A tyrosine on one helix of the target, a VapC family toxin from an Actinomyces type II toxin-antitoxin system, stood at the center of the binding site, flanked by hydrophobic and acidic side chains.

Target sequence: MIILDTNVISELAKATPDSNVYSWLKSSAPGEVGLTAISMQELWVGVLLLPDGRRRRDLIELITYVEEVYSTVLCPFTLDAAKMTARVLARRRAIGRPISIADAQIAGTCLSGGHILATRNVRDFAGVEGLQVLDPFVIEPRPIDAAAQTQFHSRNGSVDA

Starting minibinder, 63 residues: MTENERYFRFAEKVYRRFSKELAFLILRELVRERGPAVRDEAIAFLRRHGGPEDVAELRELLA

Predicted complex (target, then binder):
Amino acid sequence: MIILDTNVISELAKATPDSNVYSWLKSSAPGEVGLTAISMQELWVGVLLLPDGRRRRDLIELITYVEEVYSTVLCPFTLDAAKMTARVLARRRAIGRPISIADAQIAGTCLSGGHILATRNVRDFAGVEGLQVLDPFVIEPRPIDAAAQTQFHSRNGSVDA
Amino acid sequence: MTENERYFRFAEKVYRRFSKELAFLILRELVRERGPAVRDEAIAFLRRHGGPEDVAELRELLA
């Protein structure tokens, strides 16, 4: 599976989500994409800190509905995930590059299930051994020489490959 | 109310109050979980609450 980090899930709840994120998710197969209990925890904390009102009530309903619909692709925090989390935390501390407990738990969940992590914060997960990470906000790598930039046929001197 | 009616009521709220894109992804996942009988209900839902572009988008997602 490909696991969505909290920031990717939050993007989809916006009135106009990032088009690269939506296009990437649209291209994925149903059931190929999942969530973690840790990301759900972060979403619940954020909502419970909001002032009482319609927005807070609407978000509670949305999060609850998402839990019901995506229940079969919601990854629990297991003992295996906890052991992988411990390895991530210990390794990062040993090399002087500490990682947050929440990020380590998300990484540990992915490692325990052999999942890929989709996140905007690829740098936070850099160097976590065995973890594959992708950024769905960047769907296509930009060509080094975009054809319009480096292949100007009218001889204006643009560099283009 | 049936379980499917409850899910479509929530999908309507998501469509109106958050994003239609999230609603489309939720409807796709619901069809995966509940099977092809729910597919026609999901399309009928979008005909009632959206427009032909929304129906086309969901059909593409369900393809």

That tyrosine, Tyr65, met Tyr7, Phe10 and Val14 from the binder's first helix and Ile26 from its second. All structures and binding effects here were computed, and none was checked by experiment. Each trial made a replacement in the best design so far, called the incumbent, and was judged against it.

## Trial 1: Position 33

The predicted effect of p.Glu33Arg, in binder helix 2, was positive, and the variant became the incumbent. The glutamate had touched target Thr72 and hydrogen-bonded to it, whereas the arginine lay against target Val69. Binder Tyr7 also gained a hydrogen bond to target Glu68, although binder Val14 lost touch with target Tyr65. A positive side chain plausibly suited the neighborhood of this acidic target helix better than a negative one.

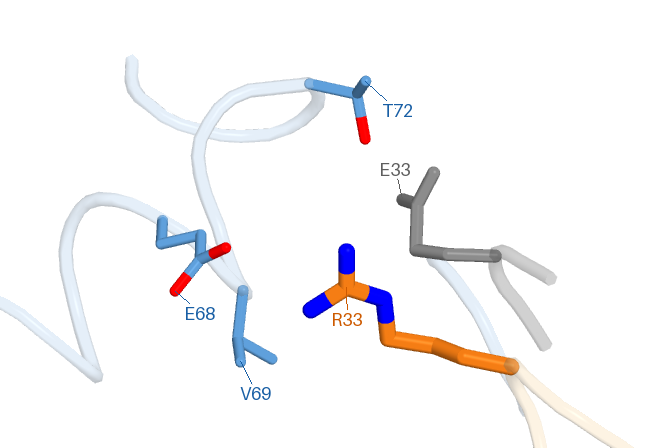
The p.Glu33Arg replacement, with the old side chain in gray, the new one in orange, and target Glu68, Val69 and Thr72 in blue. Dashes in these pictures mark polar contacts in a single prediction; the description keeps to bonds found in a majority of the models.

## Trial 2: Position 18

With p.Phe18His, in helix 1, the design ranked about the same, and the incumbent stayed. Phenylalanine had rested against target Asp58, Leu59 and Leu62, and the smaller, more polar histidine no longer reached Leu59. New contacts elsewhere, from binder Val14 to target Leu62 and Tyr65 and from binder Ser19 to target Ala13, may have offset that loss.

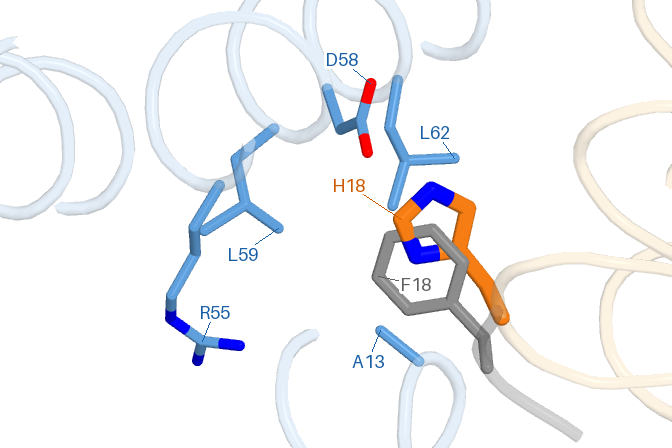
The p.Phe18His replacement beside target Ala13, Asp58, Leu59 and Leu62.

## Trial 3: Position 17

The helix 1 replacement p.Arg17Tyr was expected to reduce affinity and was dropped. Arginine had formed a salt bridge with target Asp58 while sitting near the like charge of target Arg54. Tyrosine leaned on Arg54 and gave up the bridge. Removing the repulsion brought no net benefit, perhaps because a rigid aromatic ring fitted this charged patch poorly.

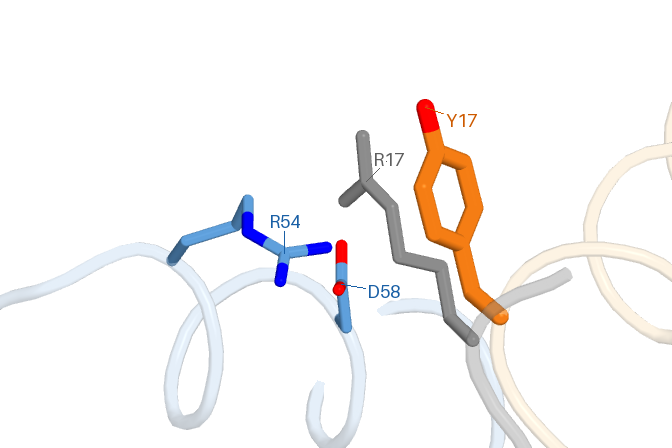
The p.Arg17Tyr replacement with target Arg54 and Asp58.

## Trial 4: Position 17

At the same position, p.Arg17Gln left the ranking essentially unchanged and was not kept. Glutamine only grazed target Asp58, while binder Arg33 gained a hydrogen bond to the backbone of target Val69. The salt bridge thus seemed dispensable, which suggested that tyrosine had suffered from its shape or bulk more than from its lack of charge.

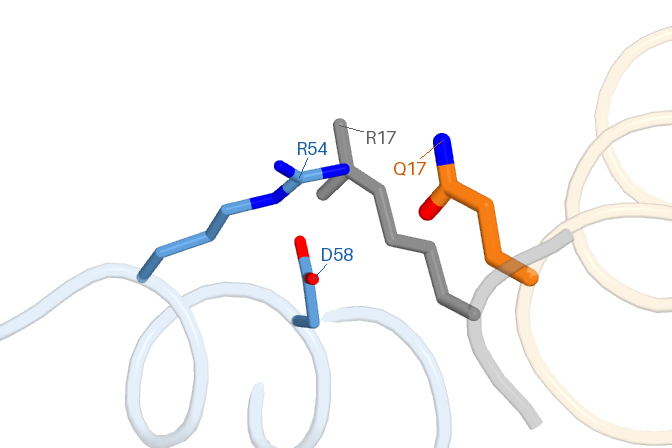
Target Arg54 and Asp58 near p.Arg17Gln.

## Trial 5: Position 3

The charge reversal p.Glu3Lys, early in helix 1, had a neutral predicted effect, so the incumbent stood. The glutamate had been close to target Glu68, a potentially repulsive pairing, but the lysine scarcely reached that residue. Opposite charges at an interface edge often contribute little, because water screens them.

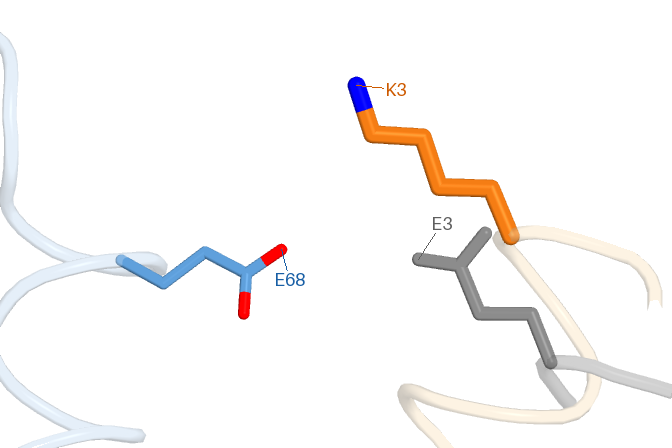
The p.Glu3Lys replacement and target Glu68.

## Trial 6: Position 32

After p.Arg32Ser, in helix 2, the modelled interface was neither better nor worse, and arginine was retained. Both side chains touched target Pro30. Since little serine served as well, the length and charge of arginine apparently added little here.

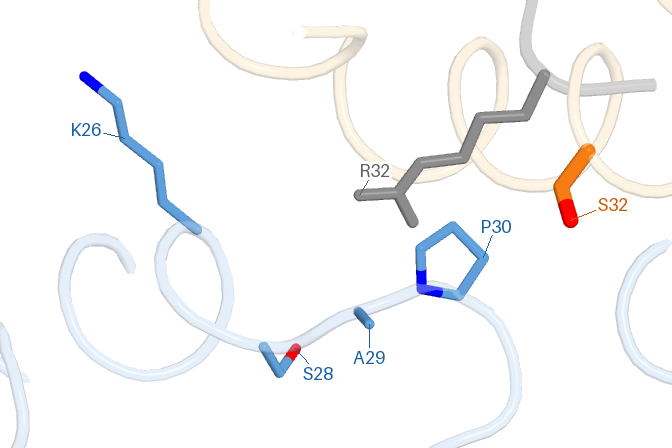
The p.Arg32Ser replacement near target Lys26, Ser28, Ala29 and Pro30.

## Trial 7: Position 21

The helix 2 variant p.Glu21Tyr ranked level with the incumbent and was set aside. Tyrosine kept the glutamate's contacts with target Pro17 and Tyr22 and extended to target Thr16. However, binder Ser19 parted from target Pro17, and binder Leu25 from target Leu12. The ring may simply have traded one area of packing for another.

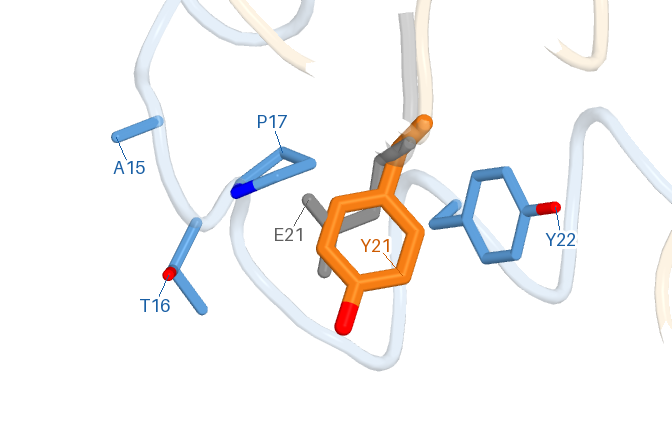
Target Ala15, Thr16, Pro17 and Tyr22 around p.Glu21Tyr.

## Trial 8: Position 10

With p.Phe10Arg, in helix 1, the modelled interface improved greatly, and this design became the incumbent. Phenylalanine had lain against target Glu61, Leu62 and Tyr65. Arginine kept the Tyr65 contact and formed a salt bridge with target Glu68. Elsewhere, binder Val14 settled against target Leu62 and Tyr65, and binder Glu3 was no longer close to target Glu68.

Position 10 faced an aromatic ring between two acids. A likely reading was that it preferred a polar side chain that could still lie along the ring, whereas phenylalanine offered the carboxylates no hydrogen-bonding partner.

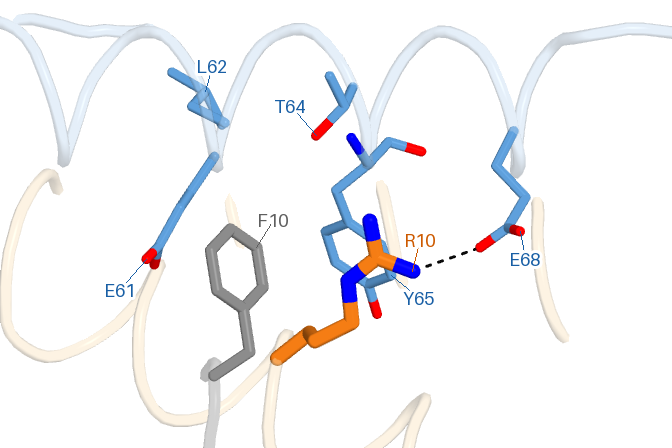
The p.Phe10Arg replacement among target Glu61, Leu62, Tyr65 and Glu68.

## Trial 9: Position 13

No appreciable change in affinity was predicted for p.Lys13Arg, in helix 1, and lysine stayed. Either residue formed a salt bridge with target Glu61. Arginine added some packing against that glutamate, but the shared positive charge probably made the two interchangeable.

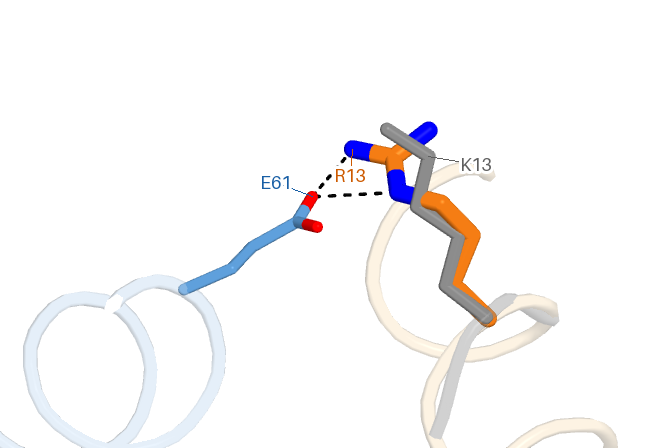
The p.Lys13Arg replacement with target Glu61.

## Trial 10: Position 10

The p.Arg10His variant ranked about the same as the incumbent, which kept its arginine. Histidine remained against target Tyr65 but lacked the salt bridge to target Glu68. New contacts appeared elsewhere, including binder Leu30 with target Val69. The bridge alone was therefore unlikely to explain the large gain in trial 8, and what arginine and histidine shared, a flat polar group, may have mattered more.

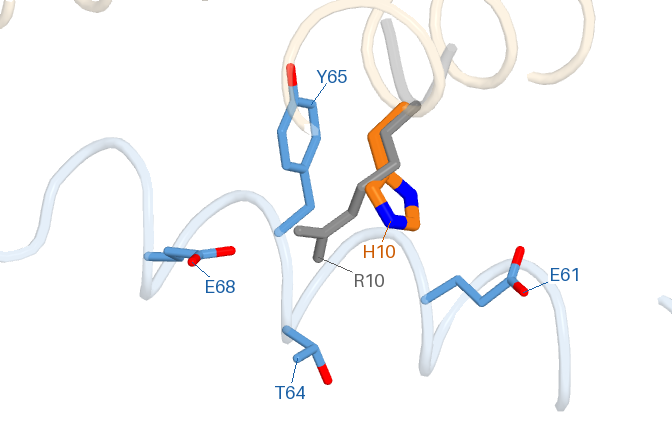
Target Glu61, Thr64, Tyr65 and Glu68 around p.Arg10His.

## Trial 11: Position 11

The replacement p.Ala11Leu, in helix 1, was expected to enhance affinity and was carried forward. Alanine had already touched target Tyr65, and leucine acquired no new partner, so the contacts alone did not explain the gain. The larger hydrophobic side chain may have covered the ring more completely.

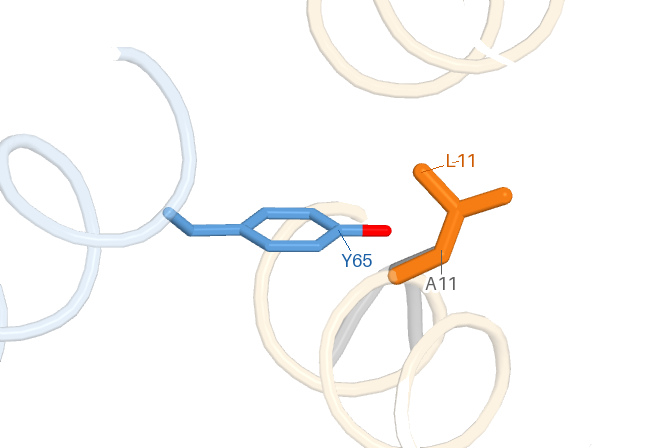
The p.Ala11Leu replacement beside target Tyr65.

## Trial 12: Position 18

Tried again, now alongside binder Arg10 and Leu11, p.Phe18His ranked worse and was discarded. Histidine once more kept target Asp58 and Leu62 but lost Leu59, and binder Arg17 also lost a salt bridge to target Glu61. The binder Val14 contacts that may have compensated in trial 2 were already in place, so they could not be gained again. The same replacement thus fared differently in a different background.

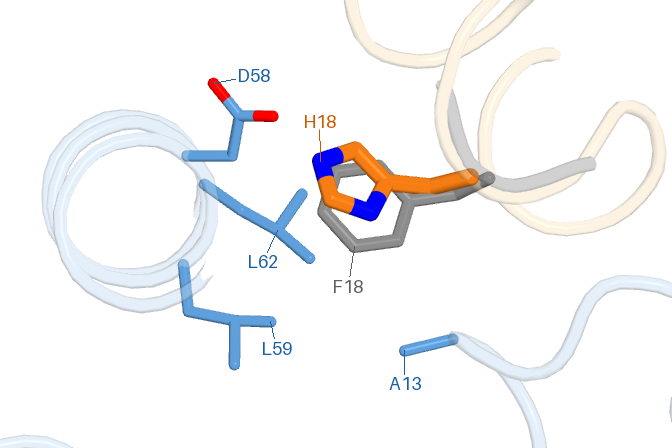
Target Ala13, Asp58, Leu59 and Leu62 around p.Phe18His.

## Trial 13: Position 29

For p.Glu29Tyr, in helix 2, the predicted effect was negative, and glutamate remained. Tyrosine preserved the contacts with target Val69 and Tyr70, reached target Pro30 and hydrogen-bonded to target Thr72. Yet binder Leu25 lost its backbone hydrogen bond to target Tyr70, binder Ile26 left target Val69, and binder Arg17 lost its bridge to target Glu61. The bulky ring seemed to gain its contacts at the expense of other residues.

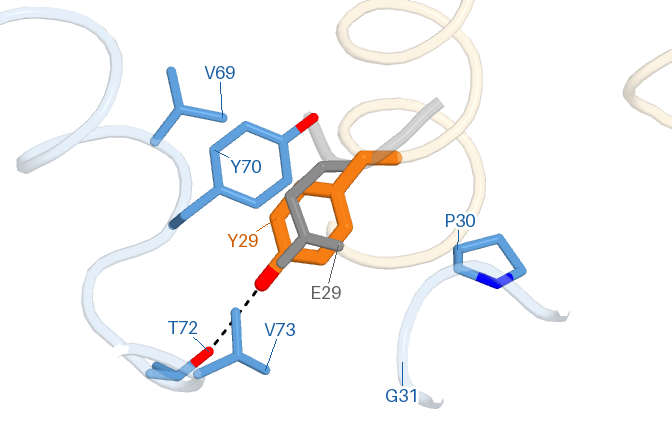
The p.Glu29Tyr replacement among target Pro30, Val69, Tyr70 and Thr72.

## Trial 14: Position 21

Reversing a charge with p.Glu21Arg made no clear difference to the ranking, and the incumbent was unchanged. Like glutamate, arginine touched target Pro17 and Tyr22, and it added hydrogen bonds to the Pro17 backbone and to target Ser19. Such bonds may have done little more than replace bonds to water.

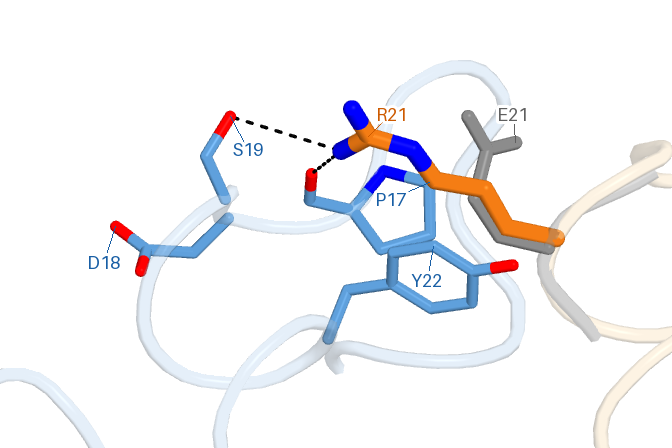
The p.Glu21Arg replacement with target Pro17, Asp18, Ser19 and Tyr22.

## Trial 15: Position 57

Predicted affinity held steady with p.Glu57Lys, in helix 4, which was not adopted. The glutamate had formed a salt bridge with target Lys26, whereas lysine found no lasting partner. Either this outlying bridge was worth little, or gains elsewhere, such as binder Leu30 meeting target Val69, balanced its loss.

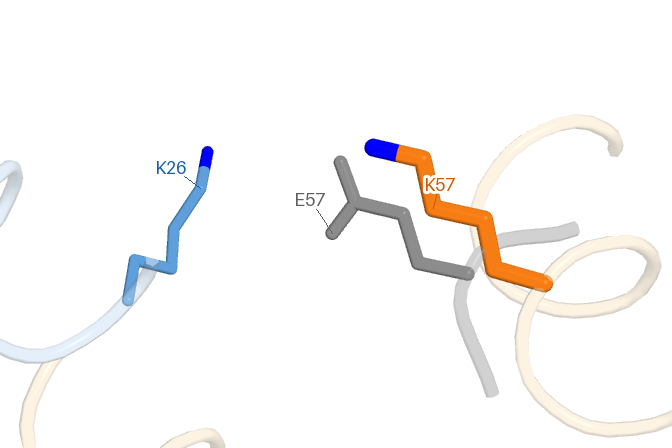
Target Lys26 and the p.Glu57Lys replacement.

## Trial 16: Position 19

With p.Ser19Ile, in the loop between binder helices 1 and 2, the modelled interface deteriorated sharply, and serine was kept. Serine had rested against target Pro17. The variant could not be placed reliably on the target, so no contacts were available to explain the result. A bulky, beta-branched residue may have strained the turn or crowded the facing target loop.

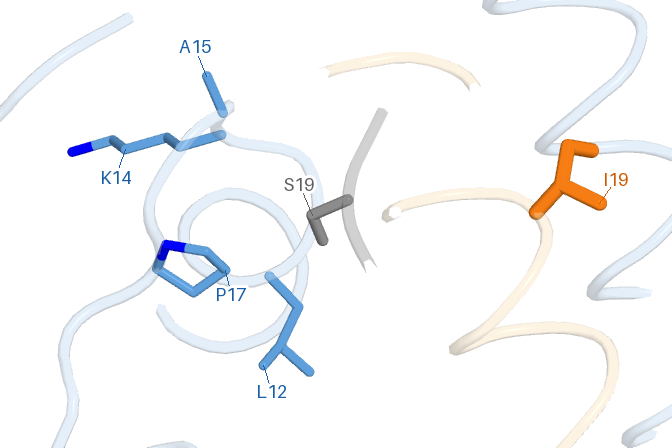
The p.Ser19Ile variant laid onto the earlier design's pose, with target Leu12, Lys14, Ala15 and Pro17.

## The resulting design

The best design, p.Phe10Arg/p.Ala11Leu/p.Glu33Arg, ranked far better than the start, and its interface was predicted with confidence.

Final sequence: MTENERYFRRLEKVYRRFSKELAFLILRELVRRRGPAVRDEAIAFLRRHGGPEDVAELRELLA

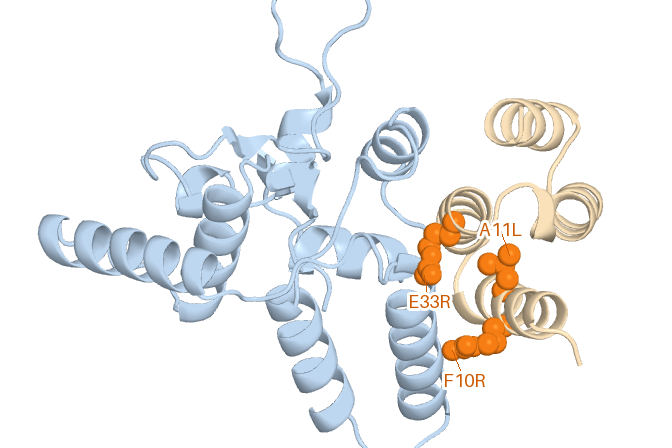
The whole final complex, with the target in pale blue, the binder in pale orange and the side chains that differ from the start as orange spheres.

## What the target favored

The predictions favored a hydrophobic core in which binder Tyr7, Leu11, Val14, Phe18, Leu22 and Ile26 covered target Leu59, Leu62, Tyr65 and Val69, while binder Leu25 met target Leu12 and Tyr22. Leucine was preferred to alanine at binder position 11, and phenylalanine was safer than histidine at 18.

Beside that core, target Asp58, Glu61 and Glu68 were best faced with basic or polar binder residues: arginine or histidine at 10, lysine or arginine at 13, and arginine or glutamine at 17. Arginine also outranked glutamate at 33, where it ultimately hydrogen-bonded to target Ser71 and the backbone of target Glu68 and Val69.

Binder positions 3, 21, 32 and 57 tolerated the replacements tried without benefiting from them. The predictions argued against phenylalanine at 10, tyrosine at 17 or 29, and isoleucine in place of the small loop serine at 19.